# Fitting a nanobody to the loops of a Streptomyces DUF4326 protein

The site on this target, a DUF4326 domain-containing protein from Streptomyces, posed a mixed chemical problem. It consisted mostly of loops, where positively charged lysines and arginine lay among prolines, aromatic rings and exposed backbone. A binder had to cover the nonpolar surfaces while finding partners for the polar groups it took away from water.

Target sequence: MTVVCLKGRRDDPEIKDVVYVGRPMYQGGWHLAGHLLANPFKVGKHGTAEDVVAKYRVWLDQHRDLVARELPRLKGQRLGCWCPEGEPCHARVLAELADAAEVTP

Starting nanobody (VHH): QVQLVESGGGLVQPGRSLRLSCAASGYISHRYEMAWYRQAPGKQRELVASINGYGVTYYADSVKGRFTISRDNGKNTVYLQMNSLKPEDTAVYYCNVEDLGYWGQGTQVTVSS

The predicted pose of the binder on its target:
Amino acid sequence: MTVVCLKGRRDDPEIKDVVYVGRPMYQGGWHLAGHLLANPFKVGKHGTAEDVVAKYRVWLDQHRDLVARELPRLKGQRLGCWCPEGEPCHARVLAELADAAEVTP
Amino acid sequence: QVQLVESGGGLVQPGRSLRLSCAASGYISHRYEMAWYRQAPGKQRELVASINGYGVTYYADSVKGRFTISRDNGKNTVYLQMNSLKPEDTAVYYCNVEDLGYWGQGTQVTVSS
């Protein structure tokens, strides 16, 4: 699965099909509702990028019913977020989990 | 379009408690992050506490362990429980919807013997 950084790309036609997986964003001309699987931890407030992604993995484990319902809907989609390429990012965690998902017993 | 109204401020002695409320007069999605800020005379406004739509909180170090933010999504209301108040907590407290930049008018909290 592909993760797409939306920063600076509000009017870019190449992102029109991207599934936004972040928190609500209404600044800078954006009109994006938040995703149920958005990372609830913010860099700065809750630590470094590494810290907030680590907290996010724990949070997903604590919300297994939500993950089971929503994660299959992301499979095969391009996931949109704000994180720079090469940096820790909750959308890459979601892509990783969705790519690894199999029929469970 | 949305108006935020703070209440619950007042004059109290050090060590006492207050509970601030912030009621929204319009529709606010439960997914938005709500926050309390404060501003003392001659100081810059500072973030005190926040709670996002996923229930995750943040507290400034100066209030951690003494203040608790909570929300009641059914009433579009955010609360700030302020325990063990100190004179340095004296300020105007403002409610804010972080995602939309909406602010209340503020409520005065004065902690003095």

Residues are numbered sequentially along each chain, without an antibody numbering scheme, and belong to the nanobody unless marked as the target's. The structures and outcomes here were all computed, and no affinity measurement backs them.

In the starting model, CDR1 met the target through R31, Y32 and E33, CDR2 through S50, N52, Y54, V56, T57 and Y58, and CDR3 through L100. A script chose the swaps. Each mutant was built on, and compared with, the working design, meaning the best one up to that point.

## S50→N and L100→M

Combining S50→N in CDR2 with L100→M in CDR3 was predicted to be strongly deleterious. S50 had hydrogen-bonded to target K45, and L100 had rested against target Y26. Asparagine is bulkier than serine and methionine more flexible than leucine, so either could have disturbed the fit, but the mutant could not be placed reliably enough to tell. The starting sequence remained the working design.

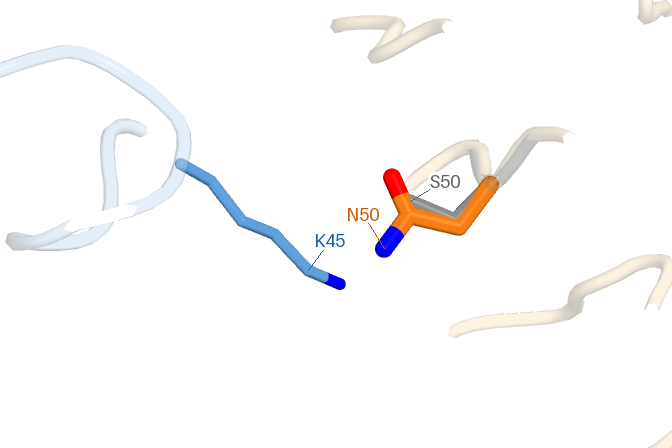
S50→N near target K45, with the mutant laid onto the earlier design's pose; in close-ups the old side chain is gray, the new one orange and target residues blue. Each close-up shows one of several predicted models, with close polar atoms joined by dashes; only those that persist from model to model count as bonds in the text.

## Y58→K and D99→N

The mutant carrying Y58→K and D99→N scored far below the working design and was dropped. Y58 had lain against target K45, while D99 only grazed target P24 and Q27. No dependable pose emerged. Both swaps made the binder more positive, which plausibly suited a lysine-bearing site poorly.

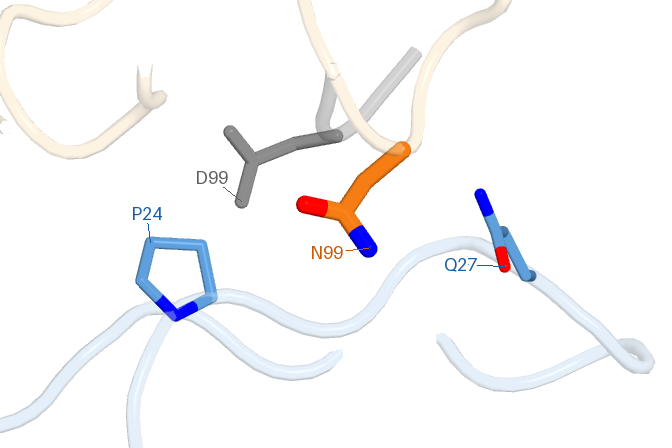
D99→N near target P24 and Q27, with the mutant laid onto the earlier design's pose.

## D99→E

On its own, D99→E in CDR3 was predicted to be neutral. Glutamate kept the negative charge and, with its extra methylene, settled against target P24, which aspartate had only brushed. The closer contact brought no clear advantage, so D99 stayed.

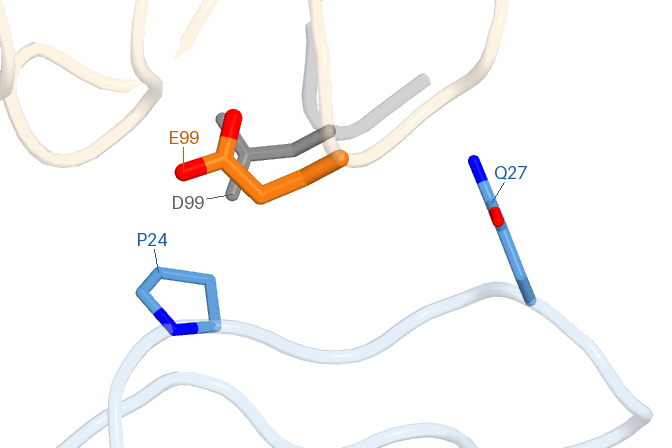
D99→E beside target P24 and Q27.

## T57→N

The CDR2 swap T57→N ranked worse and was not kept. The backbone of T57 had hydrogen-bonded to target H46, whereas N57 made only glancing contact. S50 also lost its bond to target K45 and Y54 its contact with target R23, although E33 gained a salt bridge to that arginine. Threonine's branched side chain favors an extended backbone, so it may have helped hold this stretch in position.

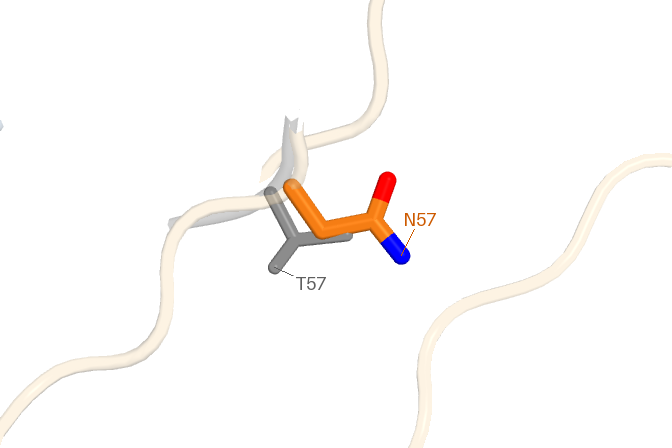
T57→N, with no target residue close enough to be drawn.

## Y58→T

Y58→T was expected to reduce affinity sharply, and tyrosine was retained. Its ring had offered a broad face to target K45; with threonine, the binding arrangement became uncertain. Aromatic rings pair well with both the hydrocarbon stem and the charged tip of lysine, and the loss of that ring could also account for the result with Y58→K.

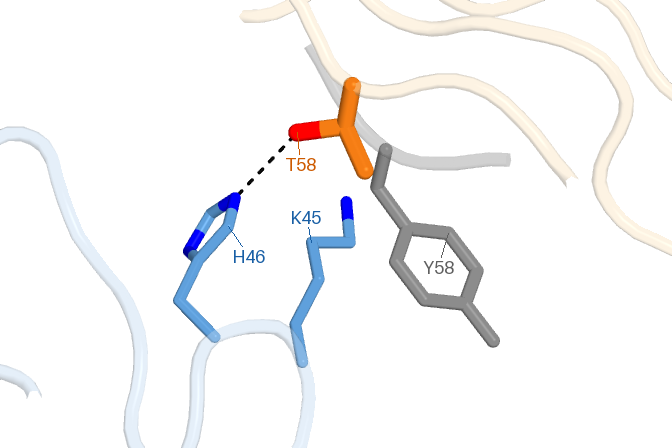
Y58→T beside target K45 and H46.

## R31→K

R31→K in CDR1 came out level in the prediction, leaving the working design unchanged. Lysine preserved arginine's hydrogen bond to the backbone of target G34 but gave up its contact with target L36. Arginine's particular headgroup therefore seemed dispensable.

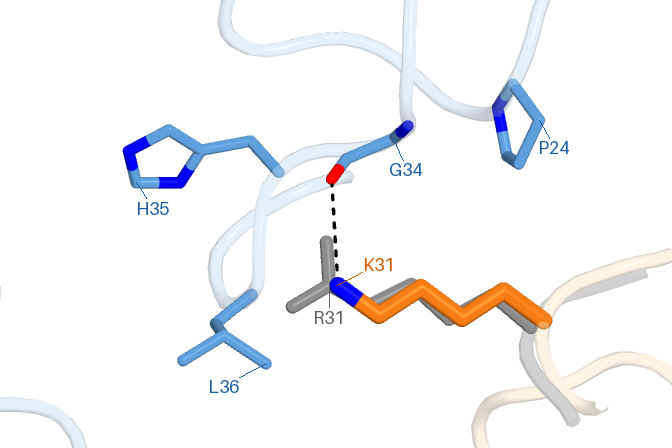
R31→K beside target P24, G34, H35 and L36.

## Y32→R and D99→P

Together, Y32→R and D99→P ranked worse and were set aside. Y32 had covered target P24 and Y26, next to the light contacts of D99, and the mutant's position was unresolved. Losing ring-to-ring packing, adding positive charge or constraining CDR3 with proline could each have contributed.

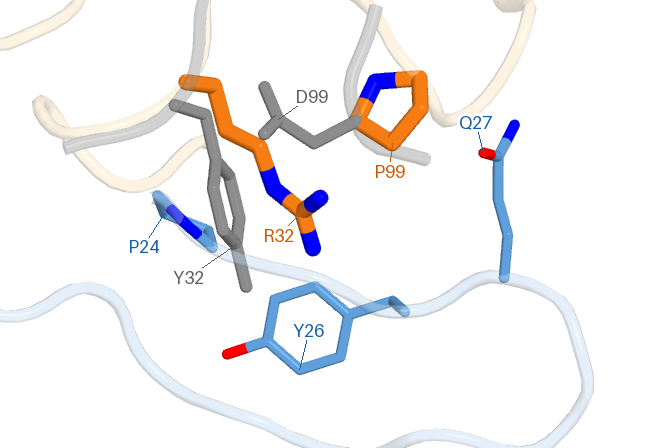
Y32→R and D99→P near target P24, Y26 and Q27.

## R31→Y and T57→I

Pairing R31→Y with T57→I put the mutant far behind in the prediction, and neither swap was kept. The contacts of R31 with target G34 and L36, and of T57 with target H46, could no longer be traced in a trustworthy model. Tyrosine is broader and stiffer than arginine, while isoleucine keeps threonine's branching but lacks its hydroxyl. Their effects could not be separated.

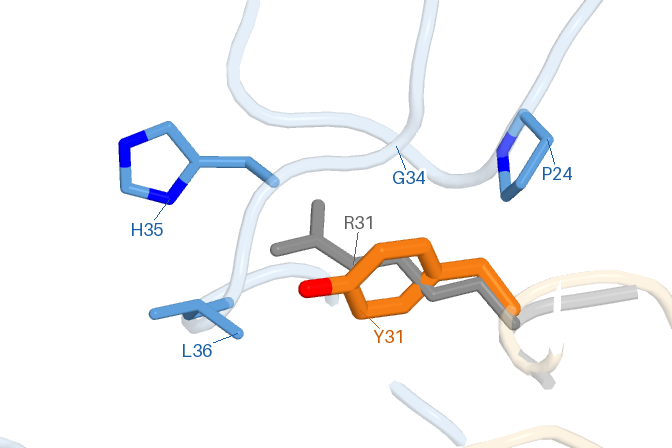
R31→Y near target P24, G34, H35 and L36, with the mutant laid onto the earlier design's pose.

## R31→W and N52→I

R31→W with N52→I scored far below the working design and was discarded. R31 and N52 had hydrogen-bonded to the target backbone at G34 and P40, respectively, and no convincing complex formed without them. Tryptophan may have been too bulky, and isoleucine's side chain cannot hydrogen-bond at all.

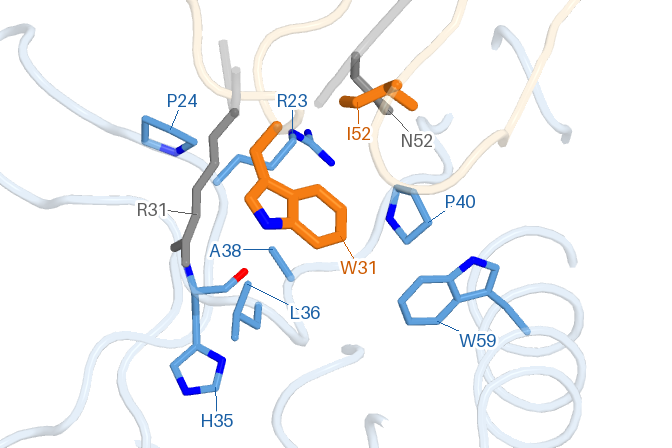
R31→W and N52→I with target R23, P24, H35, L36, A38, P40 and W59.

## N52→D

The single CDR2 swap N52→D was predicted to be highly deleterious, so asparagine stayed. Aspartate has almost the same shape, yet it left the pose in doubt. Proline has no backbone NH, so the bond to target P40 presumably ran from asparagine's amide to the proline carbonyl. Neither aspartate nor the earlier isoleucine could donate that bond, and a negative charge evidently was not welcome everywhere on this site.

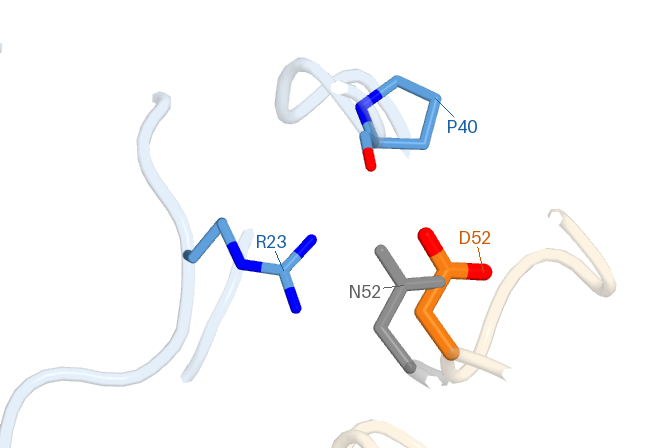
N52→D beside target R23 and P40.

## S50→W

S50→W came out behind in the prediction and was not adopted. A large indole replaced the small hydroxyl that had bonded to target K45, and the model offered no secure placement. Like the asparagine tried before, tryptophan may have needed more room than this position allowed.

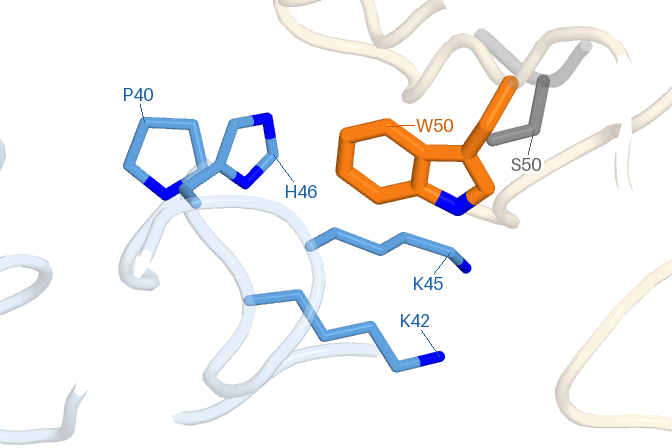
S50→W near target P40, K42, K45 and H46.

## R31→F and Y54→M

The combination of R31→F and Y54→M ranked far worse, with an indeterminate pose, and was dropped. Y54 had spread across target R23, L36, A38 and P40 and hydrogen-bonded to the backbone of target H35, a role methionine would struggle to fill. Phenylalanine also removed the bond from R31 to target G34, so the loss could not be assigned to either swap.

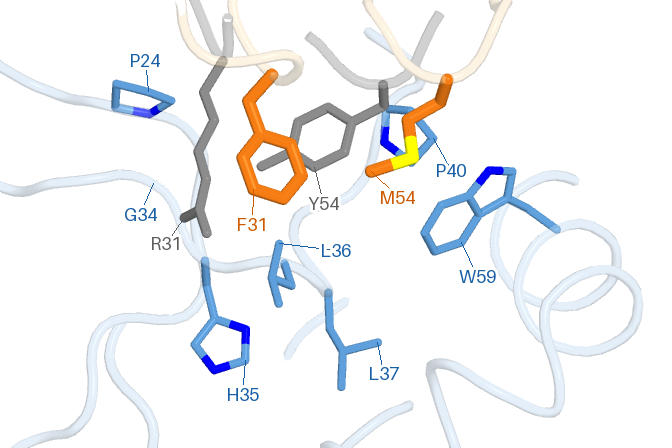
Y54→M and R31→F with target P24, G34, H35, L36, L37, P40 and W59.

## E33→Y

E33→Y in CDR1 was expected to reduce affinity greatly, and glutamate was retained. E33 had formed salt bridges with target K42 and K45, whereas the tyrosine mutant found no well-defined binding mode. A neutral ring could not balance those lysines, which suggested that the charge pairing anchored the interface.

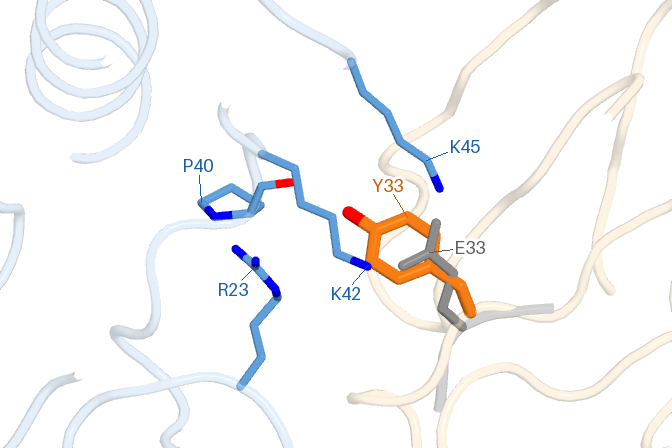
E33→Y near target R23, P40, K42 and K45, with the mutant laid onto the earlier design's pose.

## R31→L and L100→R

R31→L with L100→R was predicted to be beneficial, and this mutant became the working design. L31 traded arginine's hydrogen bond and its contact with target L36 for packing against target P24 and G34. R100 lay against target Y26, as leucine had, and D99 now sat firmly against target P24. Leucine may have fitted the loop surface more snugly, and arginine can stack on an aromatic ring, but neither swap was tested alone.

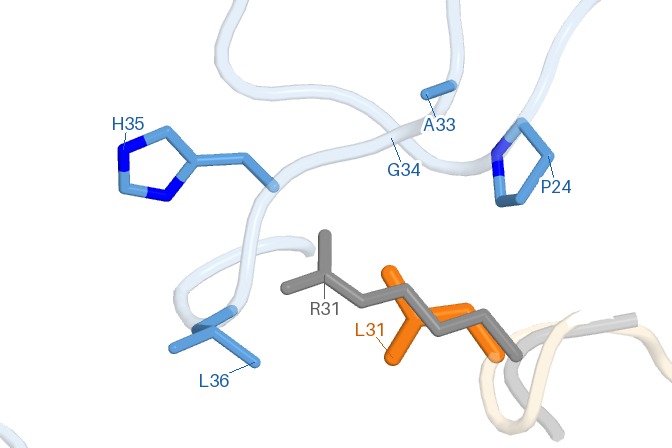
R31→L beside target P24, A33, G34, H35 and L36.

## L31→F and D99→G

L31→F together with D99→G scored far below the new working design and was rejected. Both original residues had leaned on target P24, and L31 also on target G34; the mutant's contacts could not be established. Glycine removed a charge and probably loosened CDR3. Every mutant with an aromatic residue at 31 had fared badly, hinting at limited space, though each carried a second swap.

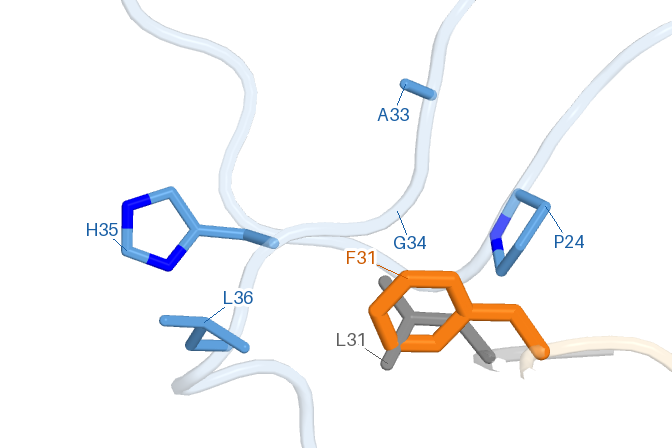
L31→F near target P24, A33, G34, H35 and L36.

## D99→F

D99→F ranked far worse, so aspartate stayed. Phenylalanine extended the contact from target P24 to target Y26 and Q27, but R100 lost its hold on target Y26. The ring apparently displaced its neighbor while removing a negative charge from a basic site. Touching more of the target did not make a better design.

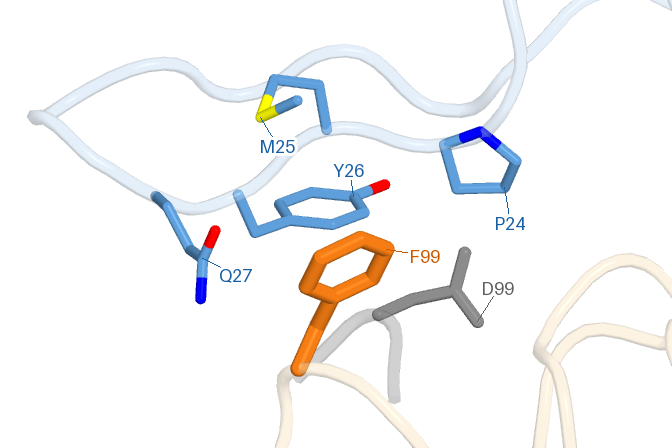
D99→F beside target P24, M25, Y26 and Q27.

## V56→I and D99→E

V56→I with D99→E was expected to enhance affinity, and both swaps entered the working design. In CDR2, I56 met the same target residues as valine, P40, F41 and H46, while E99 stayed against target P24. Elsewhere, L31 gained contact with target H35 and L36 and E33 nestled against target K42, while Y54 lost its contacts with target R23 and L36 and its bond to target H35.

Isoleucine's extra carbon may have filled the space among the target's rings more fully. However, D99→E had been neutral only in an earlier background, so the credit stayed with the pair.

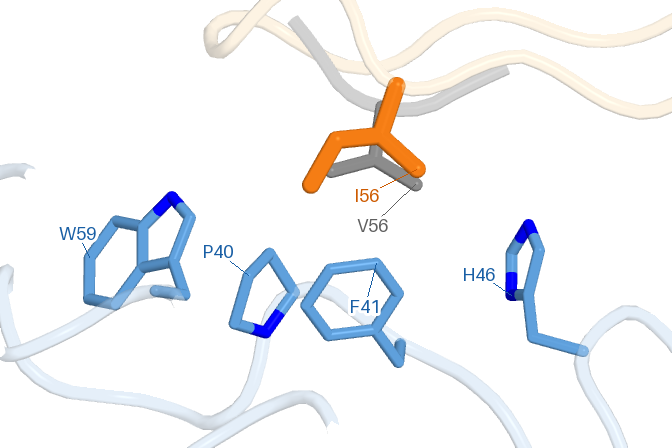
V56→I near target P40, F41, H46 and W59.

## E33→D and S50→I

The mutant with E33→D and S50→I came out far behind in the prediction and was not carried forward. E33 had paired with target K42 and K45, and S50 had bonded to the latter; afterwards, the complex could not be modelled with confidence. Aspartate kept the charge with a shorter reach, and isoleucine removed the hydroxyl, so both swaps may have disturbed the fit around the same lysine.

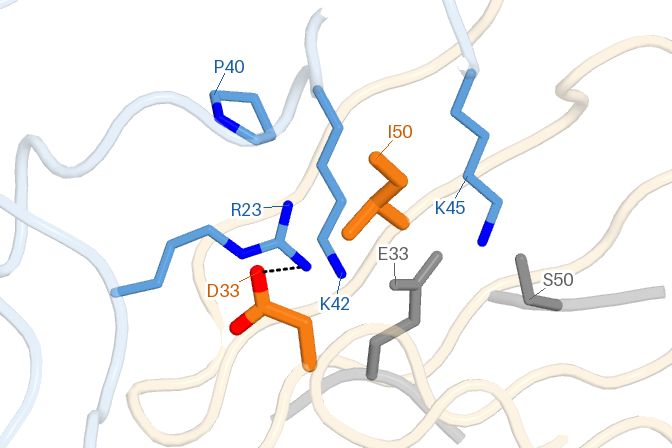
E33→D and S50→I with target R23, P40, K42 and K45.

## H30→F

H30→F in CDR1 scored above the working design and replaced it. Histidine had made no consistent contact with the target, and phenylalanine only skimmed target L36, while Y54 gained packing against L66 in a target helix. So light a touch hardly explained the gain, and an indirect effect on the neighboring loops was possible.

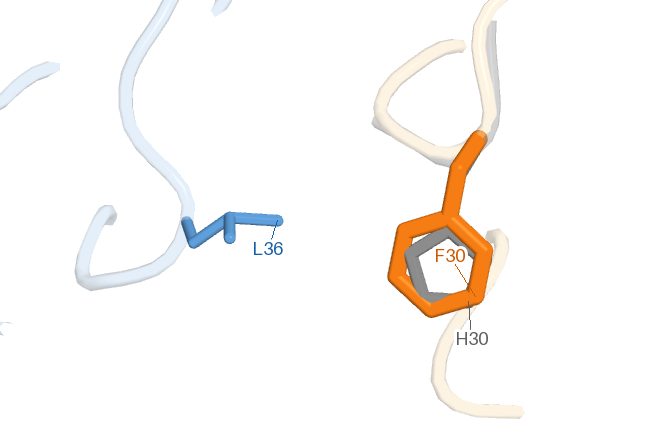
H30→F beside target L36.

## The final design

The best design overall carried H30→F, R31→L, V56→I, D99→E and L100→R. It ranked far better than the starting nanobody, and its interface was predicted with confidence.

Final sequence: QVQLVESGGGLVQPGRSLRLSCAASGYISFLYEMAWYRQAPGKQRELVASINGYGITYYADSVKGRFTISRDNGKNTVYLQMNSLKPEDTAVYYCNVEERGYWGQGTQVTVSS

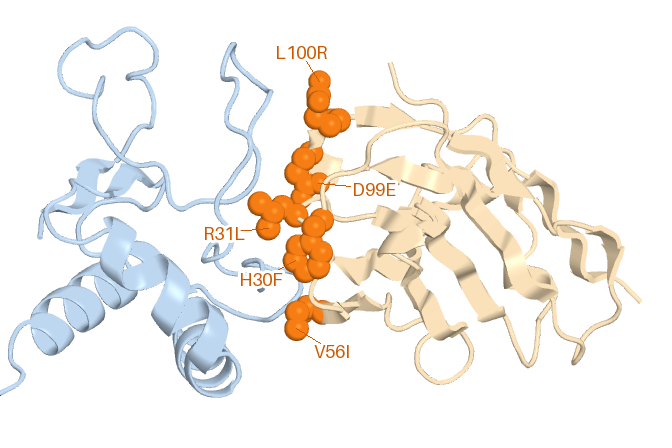
The whole final complex, with the target pale blue, the binder pale orange and the side chains that differ from the start as orange spheres.

## What this target wants from a binder

The predictions favored acidic side chains within reach of the target's basic residues. In the final model, E33 formed salt bridges with target R23, K42 and K45, joined by E98 at target K45 and E99 at target R23. The small hydroxyl of S50 and the ring of Y58 completed the setting for target K45.

They also favored precise hydrogen bonding along the target's loops: a neutral amide donor at N52 for the backbone of target P40, and threonine at 57, whose own backbone bonded to target H46. Y54 bonded to the backbone of target L36 and lay against the helical target residues W59 and L66.

For packing, the preferred design used medium-sized aliphatic side chains, with L31 against target P24, G34, H35 and L36 and I56 against target P40, F41 and H46. Y32 covered target P24, R100 met target Y26, and F30 helped from the edge. The support for L31, I56, E99 and R100 came from paired swaps.

Single swaps argued against tyrosine at 33, tryptophan at 50, aspartate at 52, asparagine at 57, threonine at 58 and phenylalanine at 99; the case against aromatics at 31 was less direct. Overall, the predictions favored keeping the polar contacts around target P40, K42 and K45 intact and refining the packing around them.